User: How can a nanobody grip a surface where greasy helical side chains sit among glutamates, beside a polar loop? My target is a RidA family protein.

Target: MAKQIIKTEQAPKAIGPYSQAVKVDNLLFISGQIPVHPTTNSIPITIEEQTHQVMINIEAILLEAQLNWDNVIKSTIYLTDMNDFTKVNDIYASYFSSFYPARECVQVVALPKNVSVEISVIASEEK

Starting nanobody: QLQLVESGGGLVQAGGSMRLSCAASGTFDIYWMGWHRQAPGKQRELVAKISDLGINYDDSVKGRFTISRDNTKNTVYLQMNSLKVEDTAVYYCAALAYSSVYKQYWGQGTQVTVSS

A model of the two together, with the target as the first chain:
Amino acid sequence: MAKQIIKTEQAPKAIGPYSQAVKVDNLLFISGQIPVHPTTNSIPITIEEQTHQVMINIEAILLEAQLNWDNVIKSTIYLTDMNDFTKVNDIYASYFSSFYPARECVQVVALPKNVSVEISVIASEEK
Amino acid sequence: QLQLVESGGGLVQAGGSMRLSCAASGTFDIYWMGWHRQAPGKQRELVAKISDLGINYDDSVKGRFTISRDNTKNTVYLQMNSLKVEDTAVYYCAALAYSSVYKQYWGQGTQVTVSS
């Protein structure tokens, strides 16, 4: 069964040994997205701004695969400070309509580029 | 800062219709615009949003409410049909817009009251 690489210029380029997303059968695995703007490479300062940038990066990859937030079945949220959870959660929730995916949220010591939030998702063509 | 100005709203009988509008001003790239509402004693909740990627509705309004936007993509409308008493709320225009970062902006809100 062949892997399909999903790639878009509307999310940060993969500049290491990973793909933005990989599709196998009906499942799409999106690499953890950090709050880097895809063309300016800027990273916003506040946790609210960072979370919006992460969600927009994920949305761009979902769109490239012809999917949307209703197709997301699993989310993993990485924070460097669990005190940010409520702010991140409120913004995260605003991208879904009626159903929320399975989810985990953990605090880690550090994230790439010293960002405060990273989110990865698994999506399915079958809702 | 992006400014959002709502218009419309007011009192309407159950089963009736109402149209809200919201205009964005400022030099911003708007990612999405939409409507949230807050009923007395409840949390603010998404009603509908529109972007180049599509339209999202809360399940409670699907088939009754329609969001649309004008050719400039800086004005959105919410057509509310078959209104129910539970639609009574303050309706807030919202937008996610970019100038140097993405930020969410809110209007002042407009009251919609649905009487039985």

Expert: It has to cover hydrophobic patches while giving buried polar groups partners. Initially, binder Y31, L96 and Y102 lie against target I56, Y31 hydrogen-bonds to target E59, and binder K103 forms a salt bridge with target E49. Numbering is sequential along each chain, not an antibody scheme. All structures and outcomes here are computed, not measured.

User: Does Y31L+V101N leave the nanobody binding better or worse than the starting design, our incumbent?

Expert: Far worse, by prediction. The edits remove the hydroxyl that bonds to target E59 and put a polar amide where valine meets target P44 and E49. Either could matter, but the design has no reliable pose to inspect.

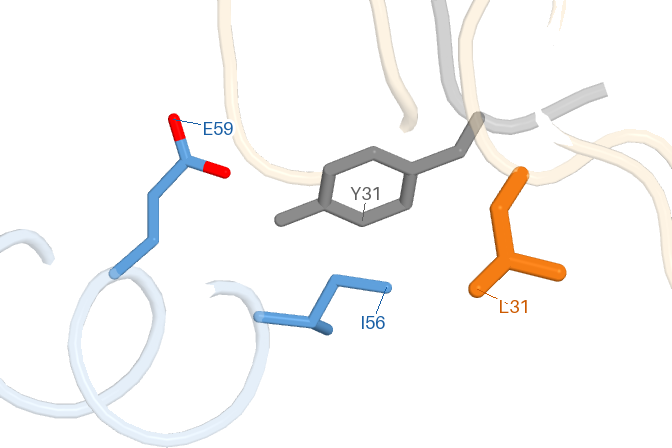
Y31L beside target I56 and E59, with the old side chain gray, the new one orange and target residues blue. Only one of the repeated predictions is pictured each time, with dashes for its possible hydrogen bonds; the text goes by what most predictions agree on, which may be fewer bonds.

User: How does L53I+Y57F+Y98R+S100I compare with the incumbent in affinity?

Expert: It is predicted to fall short. In the incumbent, L53 rests on target E59 and L63, and Y98 on target H37, while Y57 and S100 only graze the target. The new complex is too uncertain to single out a cause.

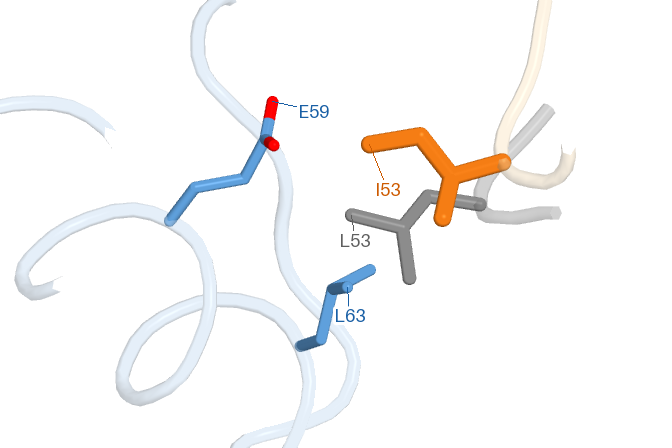
L53I near target E59 and L63.

User: Is L53R+D58R a tighter or looser binder?

Expert: Tighter, as modelled, so it becomes the incumbent. In CDR2, R53 keeps leucine's contact with target L63 but not with E59. Binder position 58 has no stable contact before or after, though nearby N56 now settles against target S97. These contacts do not clearly explain the gain.

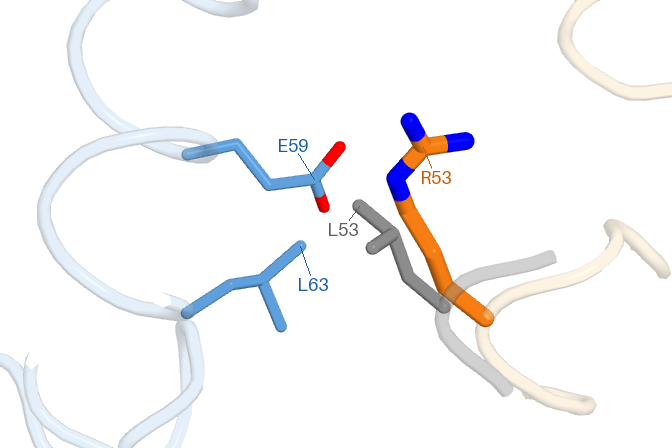
L53R with target E59 and L63.

User: Is W32F+N56Q+Y57V+S100G an improvement?

Expert: Yes, a large predicted improvement, and all four edits carry forward. In CDR1, F32 packs against target Y95, which tryptophan only brushes. Q56 adds hydrogen bonds to target S97 and the Y95 backbone, perhaps because glutamine reaches farther than asparagine. V57 touches lightly, and G100 makes no lasting contact.

Elsewhere, binder L46 meets target S97, binder R58 bonds to that serine's backbone, and binder K49 trades its bond to the target S94 backbone for a salt bridge with E59. No single edit can take the credit.

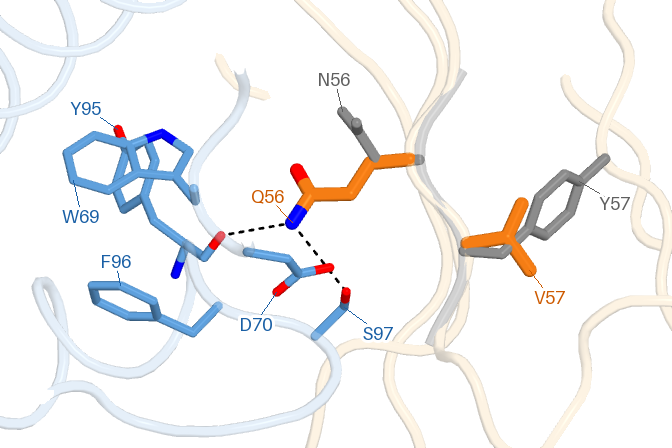
N56Q+Y57V near target D70, Y95 and S97, with the old binder laid onto the new pose.

User: Does Y31L+Q104E damage the interface?

Expert: Yes, predicted binding suffers greatly. L31 still covers target I56 but cannot hydrogen-bond to E59. In CDR3, E104 keeps glutamine's contact with target H52 while bringing negative charge toward an acidic helix. Both designs containing Y31L fare badly, suggesting that the tyrosine matters.

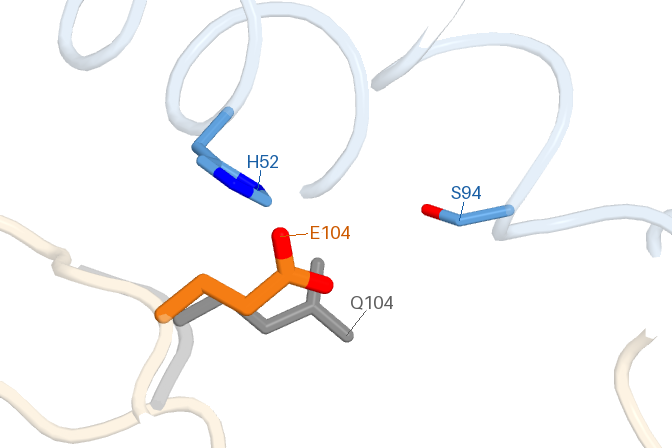
Q104E beside target H52 and S94.

User: Evaluate R58H+Q104E against the incumbent.

Expert: It is expected to underperform by a wide margin. H58 retains the bond to the target S97 backbone and adds contact with S98, and E104 stays on target H52. However, binder Q56 loses its bond to target S97. That loss or the more negative charge may be responsible.

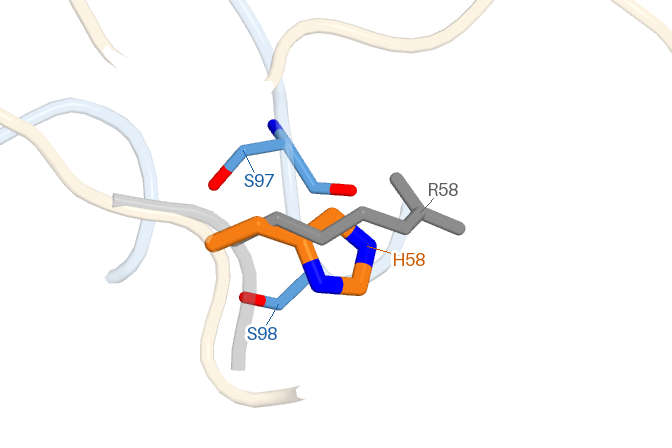
R58H next to target S97 and S98.

User: Does F32I+K103W leave the nanobody with a stronger or weaker hold on the target?

Expert: Much weaker, the prediction says. The edits remove the ring lying on target Y95 and put a bulky indole where lysine now only skims target E49. Without a dependable pose, the new contacts are unknown.

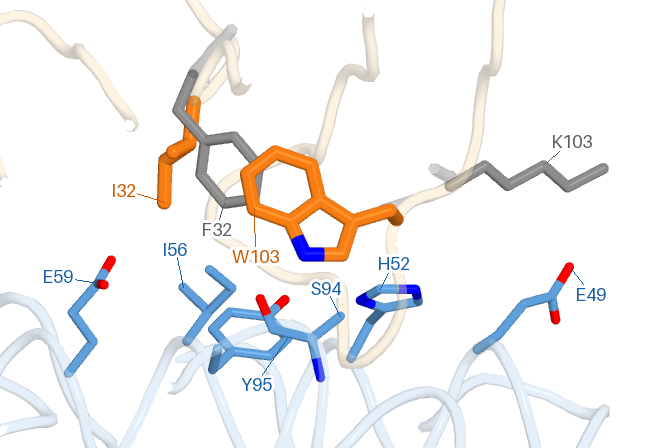
F32I+K103W laid onto the earlier design's pose, near target E49, H52 and Y95.

User: How does the affinity of Y31M+F32L compare?

Expert: It falls far short of the incumbent, as computed. Two CDR1 rings go: one contacting target I56 and E59, the other target Y95. Methionine cannot replace tyrosine's hydroxyl, a plausible cost, although this design's placement is uncertain.

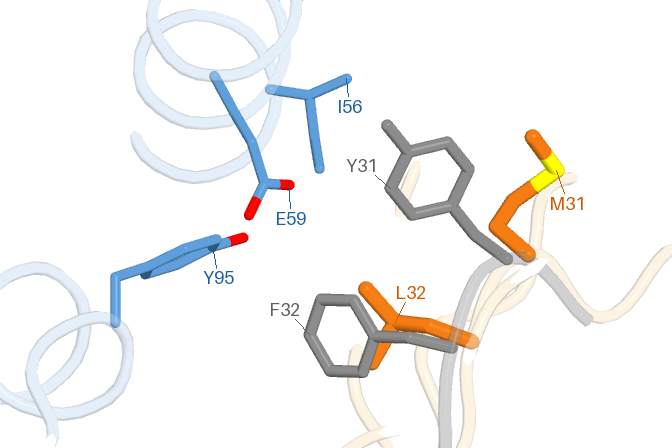
Y31M+F32L with target I56, E59 and Y95.

User: Is K49R+K103Y tighter or looser?

Expert: Neither; predicted affinity is about equal, and the incumbent stays. R49 preserves the salt bridge with target E59 and adds packing against Y95. Y103 gives up lysine's faint contact with target E49, suggesting that this lysine is dispensable here.

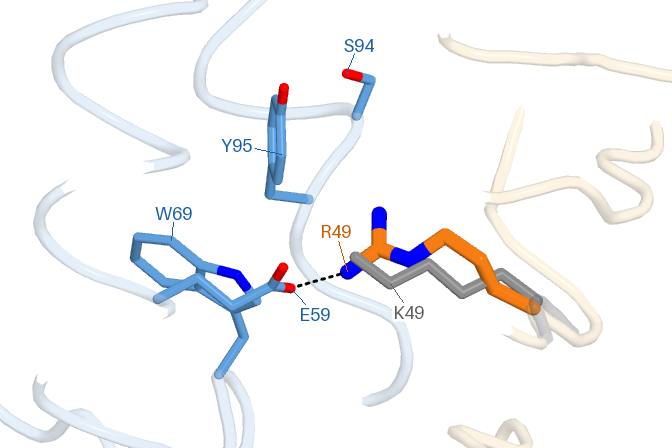
K49R among target E59, W69, S94 and Y95.

User: Does R53I+Q104R improve on the incumbent?

Expert: No, it is a large predicted step backward. I53 keeps target L63 and adds E59, while R104 keeps target H52 and gains a hydrogen bond to S94. The contacts do not explain the loss, though removing a positive charge near target E59 might contribute.

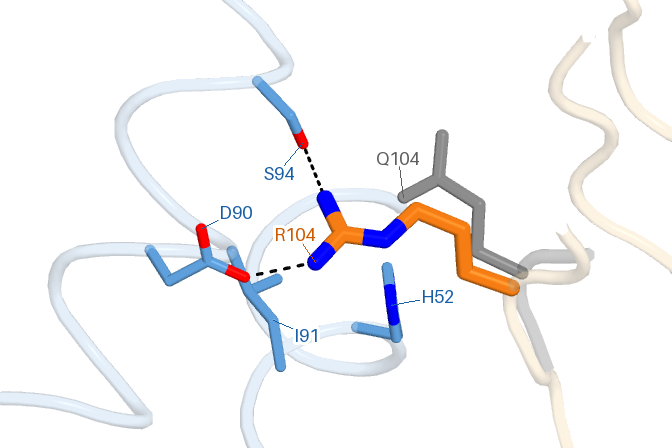
Q104R near target H52, D90, I91 and S94.

User: Would R53I+Q56V harm the interface?

Expert: Yes, binding is expected to suffer badly. I53 again lies on target E59 and L63. V56 still touches target S97 but lacks glutamine's amide, so the bonds to S97 and the Y95 backbone vanish. Packing alone seems a poor substitute.

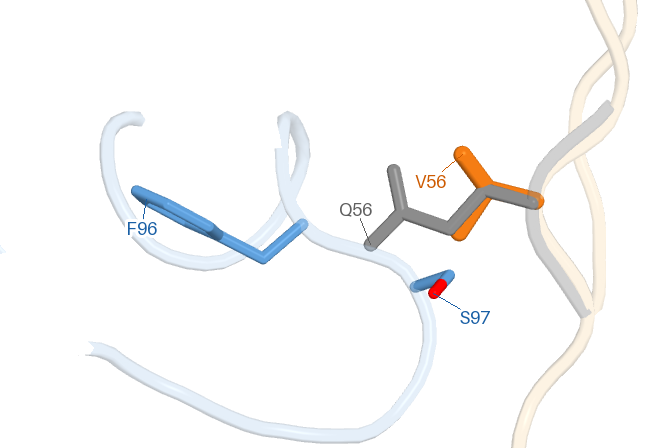
Q56V by target F96 and S97, with the old binder laid onto the new pose.

User: Assess Q56L+R58H against the incumbent.

Expert: It underperforms in the prediction. L56 keeps contact with target S97 but forfeits glutamine's hydrogen bonds. H58 holds arginine's bond to the target backbone and also reaches S98, apparently without compensating.

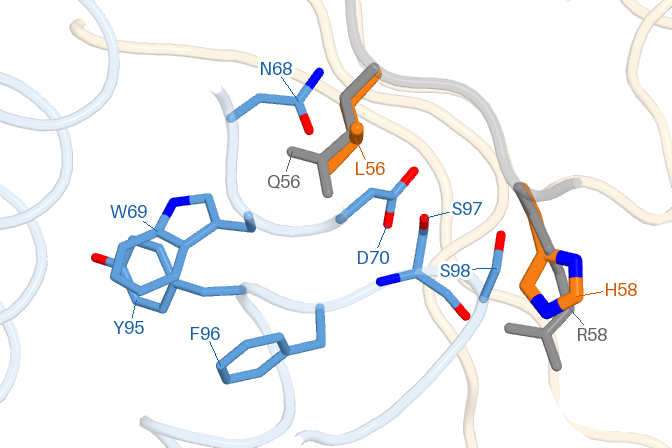
Q56L+R58H alongside target Y95, F96, S97 and S98.

User: Is binding better or worse with D52N+R53L+Q56N+R58D?

Expert: Far worse, as modelled. Binder position 52 still has no steady partner, and L53 keeps target L63. N56 and D58, however, lose their predecessors' hydrogen bonds and merely skim the target around S97. Shorter reach and lost positive charge are plausible causes.

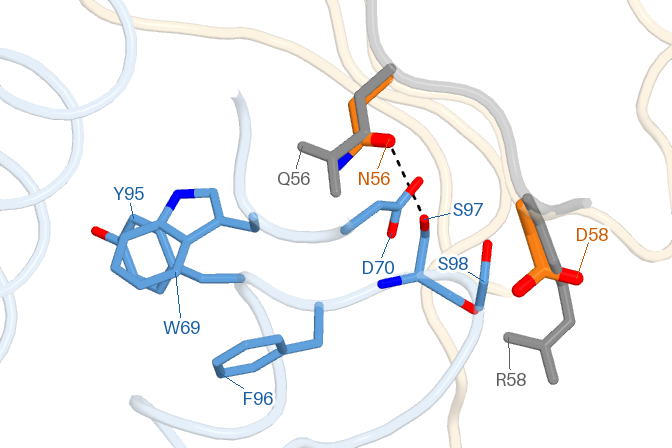
Q56N+R58D near target D70, Y95, S97 and S98.

User: How does F32N+K49R compare in affinity?

Expert: It is predicted to outperform the incumbent, and replaces it. N32 gives up phenylalanine's contact with target Y95, but R49 now packs there, and exchanges lysine's salt bridge with target E59 for hydrogen bonds to the S94 and Y95 backbone. Binder Q104 loses its packing with target H52. Since R49 lacks those backbone bonds when F32 is present, the smaller asparagine may give it room.

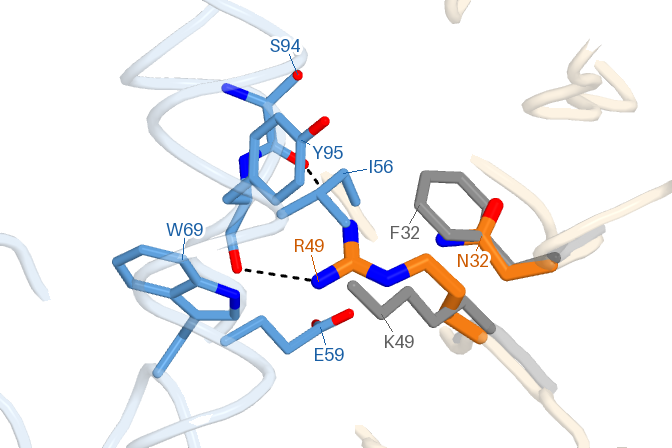
F32N+K49R with target E59, S94 and Y95.

User: Does Q56I+Y98K bind more tightly or more loosely?

Expert: Much more loosely, by prediction. The edits remove the amide bonding to target Y95 and S97 and the ring resting on target H37. No trustworthy pose emerges, so their shares in the loss are unclear.

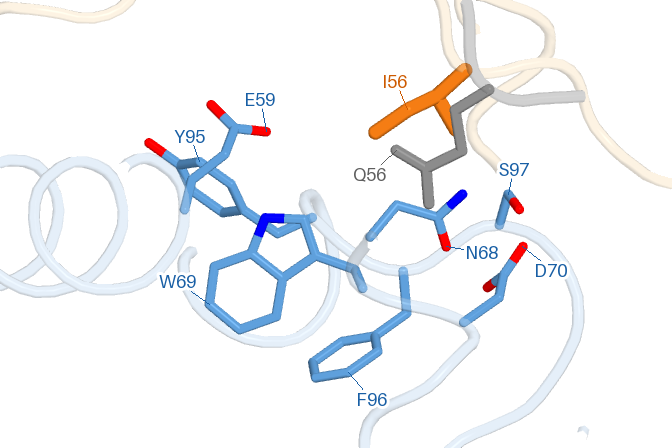
Q56I near target Y95, F96 and S97.

User: Which design is best overall?

Expert: The one carrying W32N+K49R+L53R+N56Q+Y57V+D58R+S100G. It has a confidently modelled interface and far better predicted binding than the start.

Its sequence: QLQLVESGGGLVQAGGSMRLSCAASGTFDIYNMGWHRQAPGKQRELVARISDRGIQVRDSVKGRFTISRDNTKNTVYLQMNSLKVEDTAVYYCAALAYSGVYKQYWGQGTQVTVSS

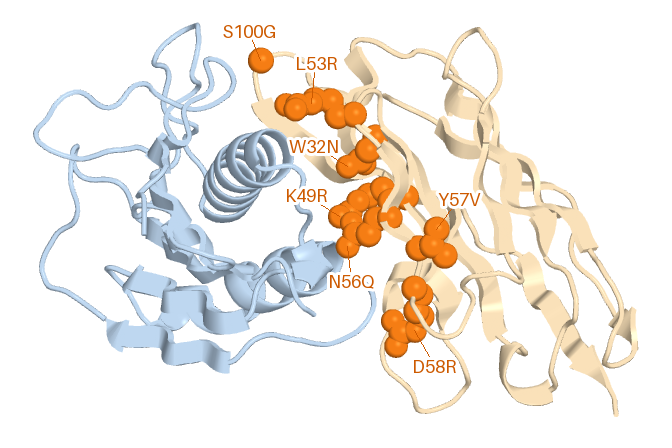
The final complex, with the target pale blue, the binder pale orange and side chains that differ from the start as orange spheres.

User: What does this target want from a binder?

Expert: The predictions favor long, hydrogen-bonding CDR2 side chains: R49, Q56 and R58 engage the target backbone at S94, Y95 and S97. The binder's framework supports them, with H36 on target S94, L46 on target F96 and S97, and D59 bonding to target S98.

Along the target's acidic helix, they favor binder Y31, which both covers target I56 and bonds to E59, and binder R53 against target L63. In CDR3, hydrophobic L96, V101 and Y102 cover more of that helix, while Y98 meets target H37.

They disfavor aliphatic residues at binder 31 or 56, shorter side chains at 53 or 58, and charge at 104, although every such edit comes with others. Added packing alone is no promise of better predicted binding.